Scientist: How does a small binder cover a surface where greasy side chains sit among acidic ones? The target is a RelE/ParE family type II toxin from Aquiflexum, and the binder has 69 residues.

Target: MKFHVFWTKEAEVSLGEIILYLEKEWSEKEIVNFLDRIEKVIALIKMSPELFPLSPTKGVRKAVIKKHSSLYYKIDKNQIIILSIRSNSKGPKNFPY

Starting binder: MKKLLSYFENSQGEVSIALFRALAEPAPNDKPIAELVERIYKRLRRNIKNPEYLEELDIYYRLFKERLQ

In silico complex, binder last:
Amino acid sequence: MKFHVFWTKEAEVSLGEIILYLEKEWSEKEIVNFLDRIEKVIALIKMSPELFPLSPTKGVRKAVIKKHSSLYYKIDKNQIIILSIRSNSKGPKNFPY
Amino acid sequence: MKKLLSYFENSQGEVSIALFRALAEPAPNDKPIAELVERIYKRLRRNIKNPEYLEELDIYYRLFKERLQ
Repeated sequence: MKFHVFWTKEAEVSLGEIILYLEKEWSEKEIVNFLDRIEKVIALIKMSPELFPLSPTKGVRKAVIKKHSSLYYKIDKNQIIILSIRSNSKGPKNFPY
Repeated sequence: MKKLLSYFENSQGEVSIALFRALAEPAPNDKPIAELVERIYKRLRRNIKNPEYLEELDIYYRLFKERLQ
């Protein structure tokens, strides 16, 4: 079965906010490496959707990108729905996941 | 903003399109981001081979251009 990836609006917004922040603080190489790591994490999820553990939010799974960043997703039939990307550098916040 | 462009020199995957959409949303109200979006589009249009991704890219680029006016 082939899984399709869908990005929620929140997931896109959170990605963009993180990357614009990193543009100020990180080197070019670090930014490229971070984005490539997200690509690899998504590829792993497509191959094995239940690879990463469940989060406290029902049905939502958490994939660690780096020690301070995580990708949240859920599985709906043949779809992988990317819900949010969080950076721990912003600290715990009242995120829905 | 120039650091991010190097990612797009050869990218053509899910993250690059998602990031393009993420930047295009606020771009009409932020001139530096709007200029970046134009440069990213040119790179992605060159790199992407998947016809469904190309169609999506062009749709969102057209919407961005309409809001820019």

Colleague: It has to bury nonpolar groups without stranding charges. Every structure and outcome here is computed, with no experiment behind it. Each trial mutates the parent sequence, the best binder so far, and only an improvement is carried forward.

Scientist: True or false: S6A, E14M, I17A and E35R would cost the binder some binding.

Colleague: True, a large loss is predicted, with no reliable placement on the target. Ser6, in the binder's first helix, loses the hydroxyl that bonds to target Glu28, and Glu14, in its second, normally rests on target Val5. The other two have no steady contact. No single cause stands out.

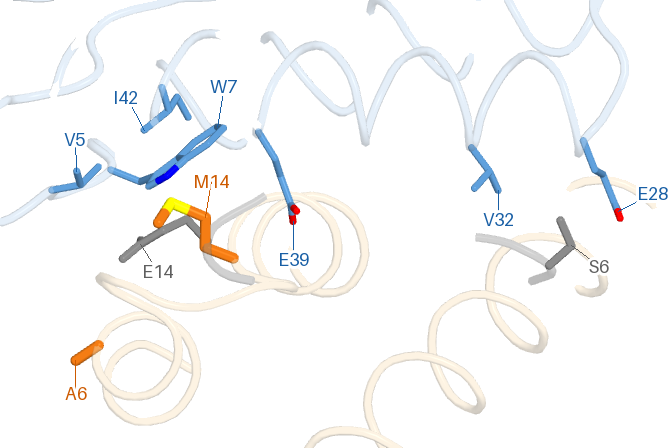
E14M and S6A near target Val5 and Glu28, with old side chains gray, new ones orange and target residues blue. In every panel, a dashed line is a polar contact in that particular model; the discussion ignores those that don't recur across predictions.

Scientist: Could S16Y and L19S weaken the interaction?

Colleague: Yes, sharply, in the prediction; the binder finds no dependable position. Its Ser16 only grazes target Glu39, but its Leu19, in the second helix, nestles against target Leu15, Ile19 and Leu35. A small polar serine probably leaves that greasy patch uncovered, though the tyrosine may contribute.

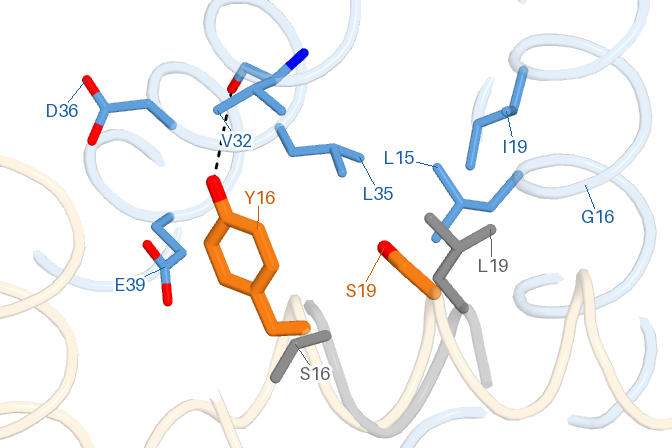
L19S and S16Y near target Leu15, Ile19, Leu35 and Glu39.

Scientist: What's the effect of G13P, A18T, L23F and E25R?

Colleague: Negative, strongly so by prediction, with the docking uncertain. In the parent sequence, Ala18 meets target Trp7, Leu23 meets target Leu20, and Glu25 pairs with target Lys9. Proline also restricts the loop before the second helix. Any of these could matter.

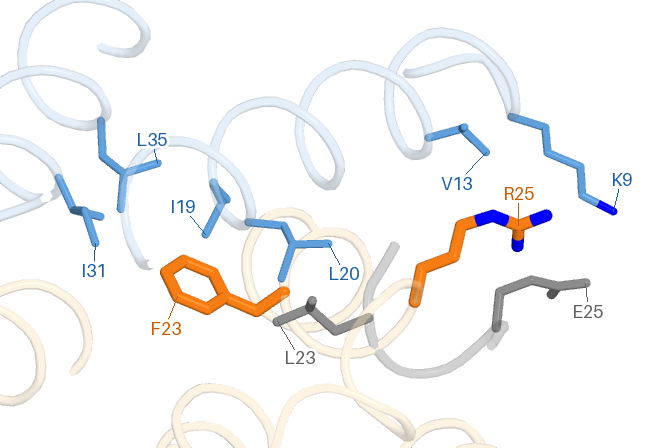
E25R and L23F near target Lys9 and Leu20.

Scientist: True or false: E14N, L19V, A22K and I33M would cost binding.

Colleague: True, the expected loss is large and no convincing complex forms. Valine may fall short of the patch that binder Leu19 covers, and lysine adds bulk where binder Ala22 sits against target Glu12. Both explanations are inferences.

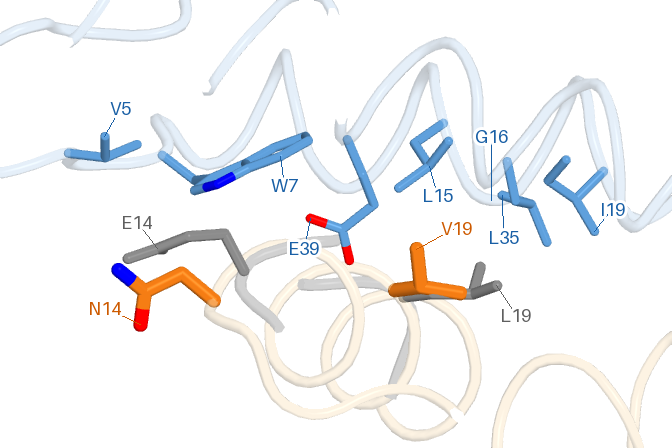
L19V and E14N, overlaid on the earlier pose, near target Val5, Leu15, Ile19 and Leu35.

Scientist: Could L4I, S6A, E14Q and S16V weaken the interaction?

Colleague: Yes, the predicted drop is large. Yet Ile4, in the binder's first helix, keeps leucine's contacts with target Ile19 and Glu23. Ala6 gives up the hydrogen bond to target Glu28, while Gln14 adds bonds to target Trp7 and Glu39. These contacts don't explain such a fall.

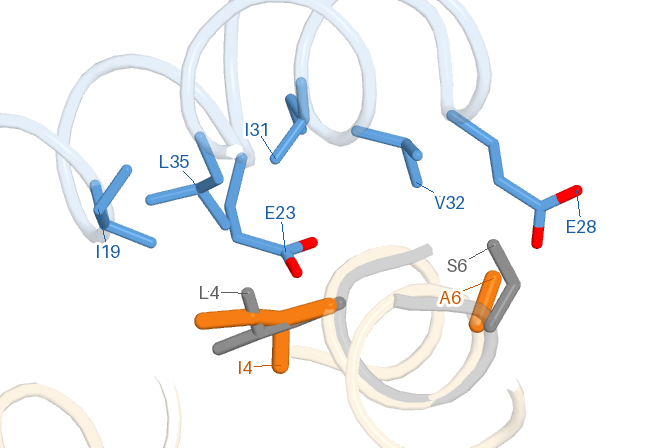
L4I and S6A near target Ile19, Glu23 and Glu28.

Scientist: What do Y7L and V15R do to binding?

Colleague: Harm, and a lot of it computationally, leaving no trustworthy arrangement. Tyr7, in the binder's first helix, lays its ring on target Leu35 and hydrogen-bonds to target Glu39; leucine has no hydroxyl for that. Arginine may also crowd the spot where binder Val15 fits against target Ile38 and Glu39.

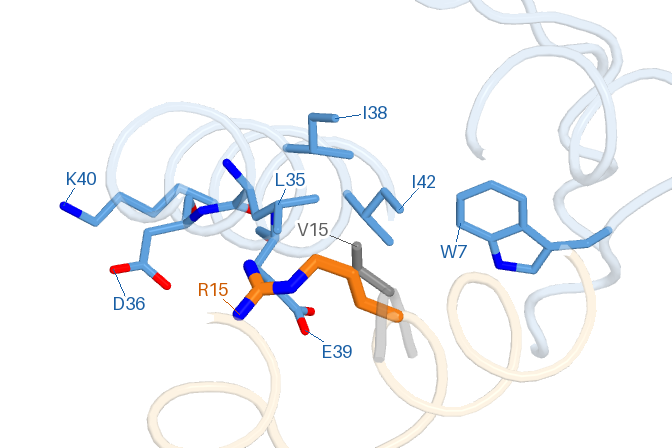
V15R, overlaid on the earlier pose, near target Ile38 and Glu39.

Scientist: True or false: L4F and I33V would cost binding.

Colleague: True, predicted binding falls. Binder Phe4 additionally reaches target Ile31 and Leu35, and Val33, in the third helix, settles on target Leu20. But binder Ser6 stops packing against target Glu28, and binder Val15 loses its backbone bond to target Glu39. Perhaps the larger ring nudges its neighbours aside.

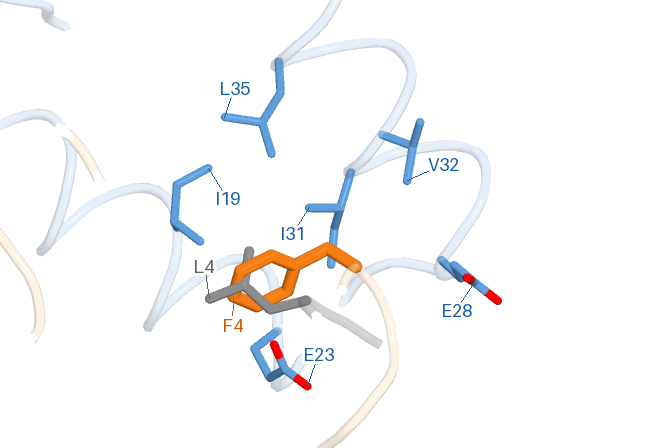
L4F near target Ile19, Ile31 and Leu35.

Scientist: Could M1Q, Y7K, A18D and E25L weaken the interaction?

Colleague: Yes, severely, according to the prediction, and the binder's position is unresolved. Three nonpolar contacts turn polar or charged: Met1 on target Leu20, Tyr7 on target Leu35, and Ala18 on target Trp7. Burying such groups is usually costly, and the salt bridge to target Lys9 goes too.

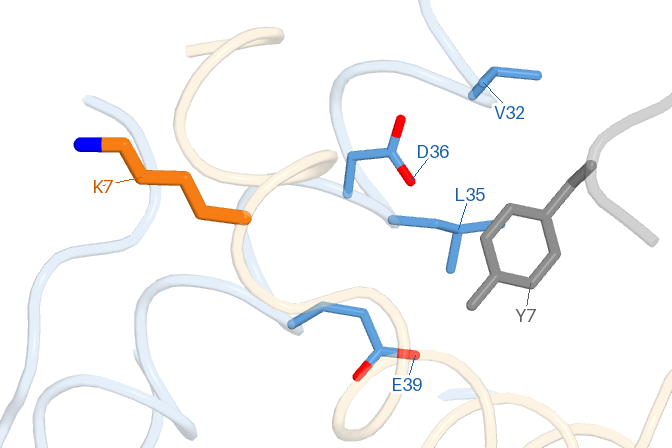
Y7K, overlaid on the earlier pose, near target Leu35 and Glu39.

Scientist: A verdict on the effect of L4W, R21T, L23P and E25S?

Colleague: Negative, by a wide predicted margin, with no settled complex. The binder loses Arg21 and Glu25, its salt-bridge partners for target Glu12 and Lys9. Proline probably disrupts the second helix, and tryptophan may be too bulky beside target Ile19.

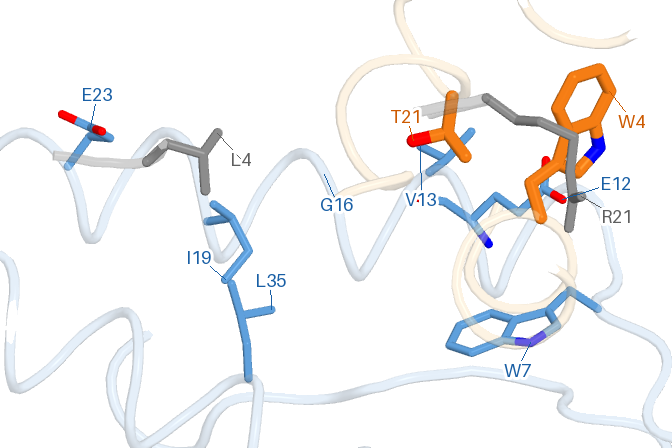
L4W and R21T, overlaid on the earlier pose, near target Glu12, Ile19 and Glu23.

Scientist: True or false: K3V and A22E would cost binding.

Colleague: True, heavily, as modelled, and the placement becomes unreliable. Lys3, in the binder's first helix, lies along target Glu28 and Ile31 and bonds to the backbone of target Glu23 and Trp26. Valine has neither the reach nor the amine. Binder Glu22 would also face a like charge in target Glu12.

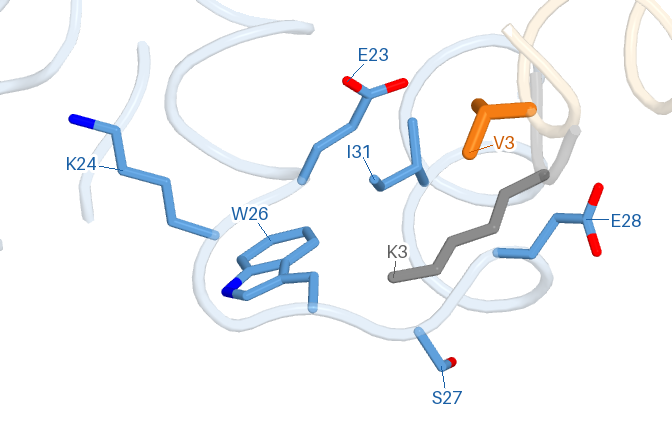
K3V near target Glu23, Trp26, Glu28 and Ile31.

Scientist: Could K3R and E25Y weaken the interaction?

Colleague: Yes, they are expected to. Binder Arg3 forms a salt bridge with target Glu23 but loses the bond to target Trp26. Binder Tyr25 makes no lasting contact where glutamate paired with target Lys9. The new charge pair apparently doesn't cover those losses.

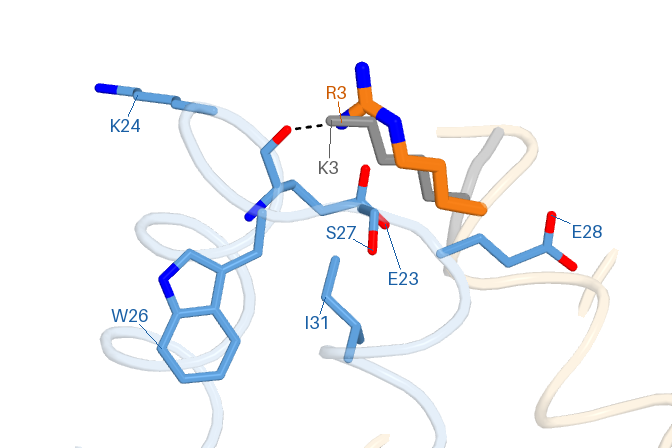
K3R near target Glu23, Trp26 and Glu28.

Scientist: How do M1K, K3F, A18R and L19I affect binding?

Colleague: Badly, with a large predicted loss and no credible docking. A phenyl ring cannot donate binder Lys3's hydrogen bonds, and arginine brings bulk and charge against target Trp7. Even isoleucine reshapes binder Leu19's contact, so the blame can't be assigned.

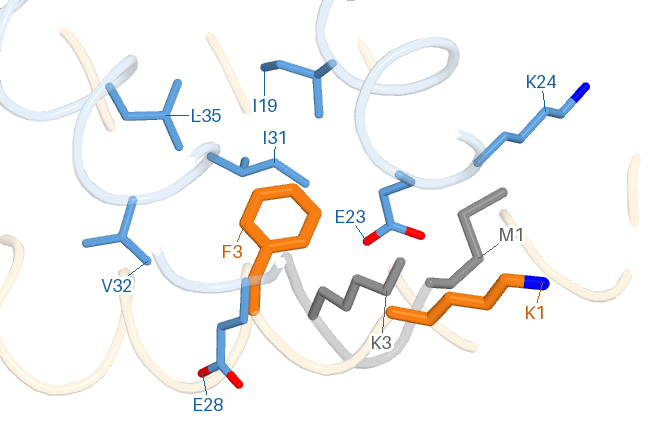
K3F and M1K near target Ile19, Glu23 and Glu28.

Scientist: True or false: K2L, S6R, E14Q and R21I would cost binding.

Colleague: True, a loss is predicted. Binder Arg6 gains a salt bridge to target Glu28, while Ile21 gives up the one to target Glu12. Binder Leu2 and Gln14 touch what their predecessors did, but Lys3 loses its backbone bond to target Glu23. The trade may simply be unequal.

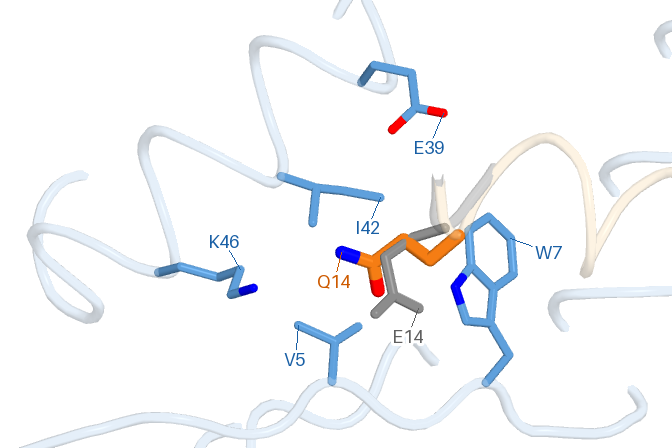
E14Q near target Val5 and Trp7.

Scientist: Could Y7S, E14D, S16K and R21M weaken the interaction?

Colleague: Yes, greatly, in the model, which can't place the binder with confidence. Serine lacks the ring that covers target Leu35, and methionine lacks the charge that pairs with target Glu12. Either could contribute, as could the shorter acid beside target Val5.

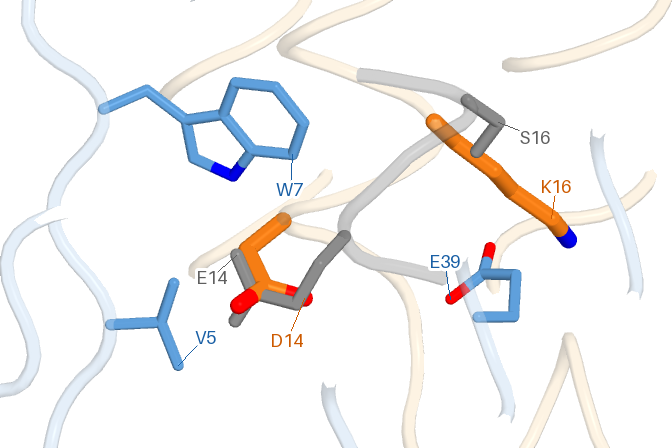
E14D and S16K, overlaid on the earlier pose, near target Val5, Trp7 and Glu39.

Scientist: What's the effect of E14A and R21N?

Colleague: Negative, by prediction. Binder Ala14 loses target Val5 and merely brushes target Trp7. Binder Asn21 still holds target Glu12, through a hydrogen bond instead of a salt bridge, and Lys3's backbone bond to target Glu23 disappears. The starting binder remains the parent sequence.

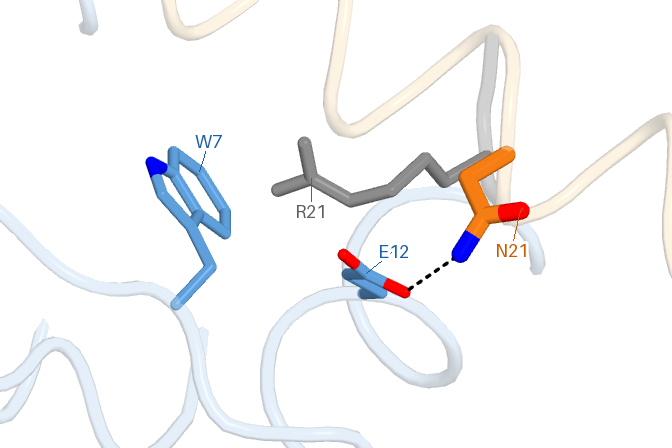
R21N near target Trp7 and Glu12.

Scientist: True or false: L4I, S6A, R21N and E25R would cost binding.

Colleague: False; predicted binding improves, and this becomes the parent sequence. Binder Ile4 keeps leucine's contacts, and Ala6 still touches target Glu28. Binder Asn21 hydrogen-bonds to target Glu12 while Arg25 takes over the salt bridge, despite the like charge of target Lys9 nearby. Binder Glu14 also pairs with target Lys46.

All four mutations appeared in losing trials, so context matters. Engaging target Glu12 from both positions may be what helps, but no trial isolates that.

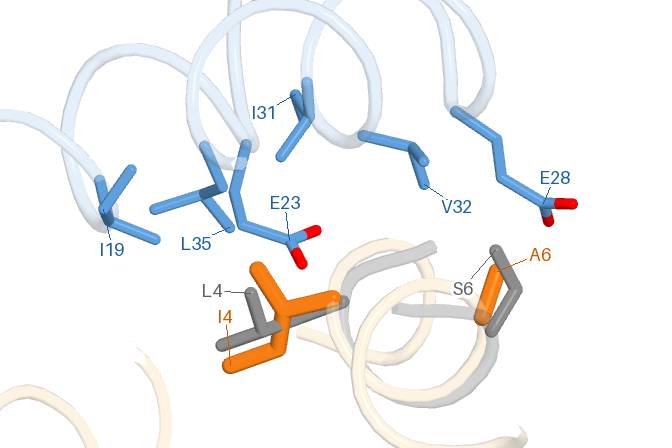
L4I and S6A near target Ile19, Glu23 and Glu28.

Scientist: Could M1L, Y7K, G13S and L23V weaken the interaction?

Colleague: Yes, markedly, in the prediction. The binder shifts, with Lys7 forming salt bridges to target Asp36 and Glu39 and Val23 meeting target Ile19 and Leu35. But its Leu1 leaves target Leu20, and its Lys3 lets go of target Glu23. The new contacts seem a poor exchange for that anchor.

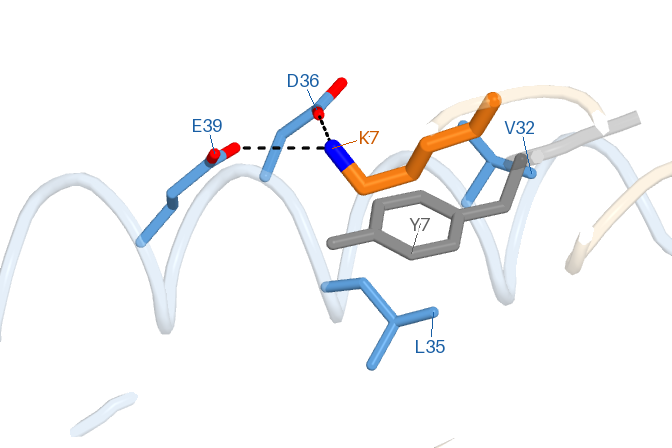
Y7K near target Val32, Leu35, Asp36 and Glu39.

Scientist: What's the effect of K3R, I4V, S16Q and A18M?

Colleague: Negative, and the computed loss is large. The binder moves, so Arg3 and Val4 make their backbone bonds with target Glu28 instead of Glu23. Binder Met18 stays on target Trp7, but contacts with target Leu20 and Val5 vanish. The new alignment presumably fits less well.

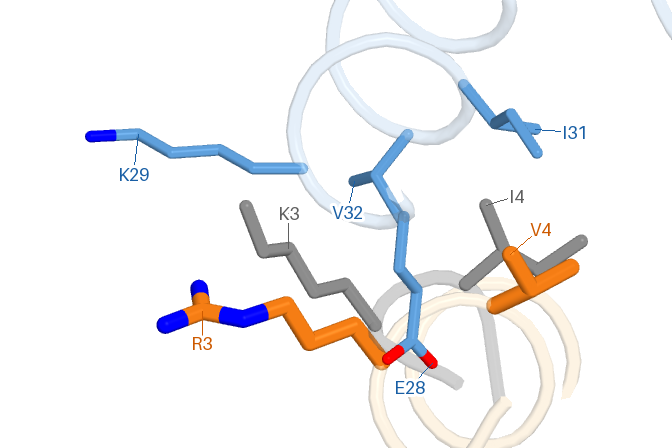
K3R and I4V, with the old binder overlaid on the new pose, near target Glu28, Ile31 and Val32.

Scientist: True or false: A22G and P26L would cost binding.

Colleague: False; a large gain is predicted, and both are kept. Pro26, in the binder's second helix, had no steady contact, whereas leucine lies across target Val13, Gly16 and Glu17. A glycine on the target leaves room for such a side chain. Binder Gly22 has little contact with target Glu12, but may let the helix approach more closely: binder Leu23 now reaches target Gly16, and Arg25 reaches target Val13. The two mutations aren't tested separately.

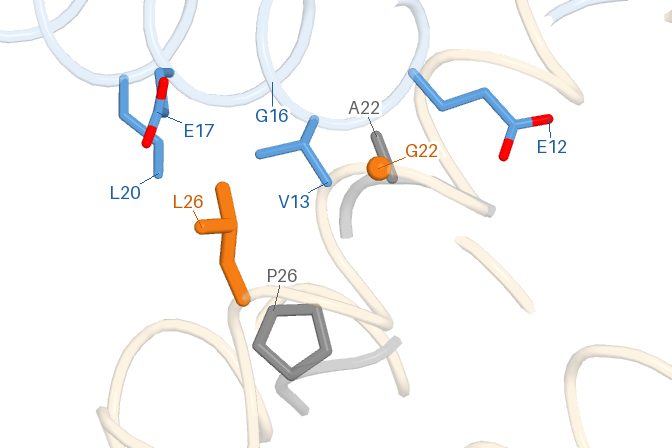
P26L and A22G near target Glu12, Val13, Gly16 and Glu17.

Scientist: Which design is best overall?

Colleague: That one, carrying L4I, S6A, R21N, A22G, E25R and P26L. Its modelled interface is confident, and it is predicted to bind far better than the start.

Final binder: MKKILAYFENSQGEVSIALFNGLARLAPNDKPIAELVERIYKRLRRNIKNPEYLEELDIYYRLFKERLQ

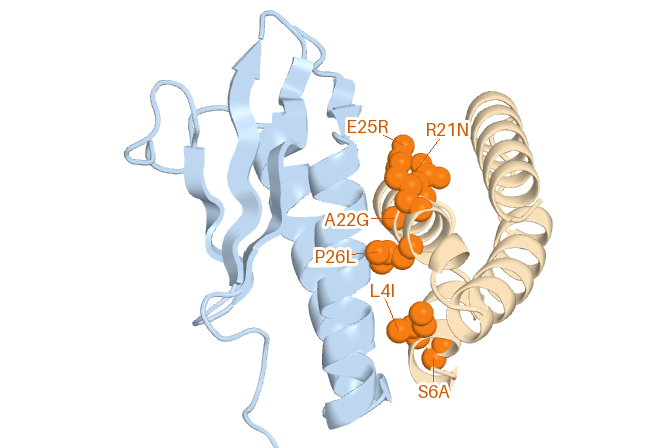
The whole final complex, with the target pale blue, the binder pale orange and side chains differing from the start as orange spheres.

Scientist: So what does this target want from a binder?

Colleague: The predictions favor nonpolar cover along its helices: binder Ile4 on target Ile19, Val15 on target Ile38, Leu19 on target Leu15, Ile19 and Leu35, and Leu26 over target Val13 and Gly16. Small residues suit binder position 18, against target Trp7, and position 22.

They also favor well-placed hydrogen-bond donors: binder Lys3 for the backbone of target Glu23 and Trp26, Tyr7 for target Glu39, and Asn21 with Arg25 for target Glu12.

They disfavor replacing binder Lys3, Tyr7, Glu14 or Leu19, putting charges against the nonpolar contacts, and chasing salt bridges at the expense of existing hydrogen bonds. Because the mutations come in groups, these are patterns across trials, and no single position's role is proven.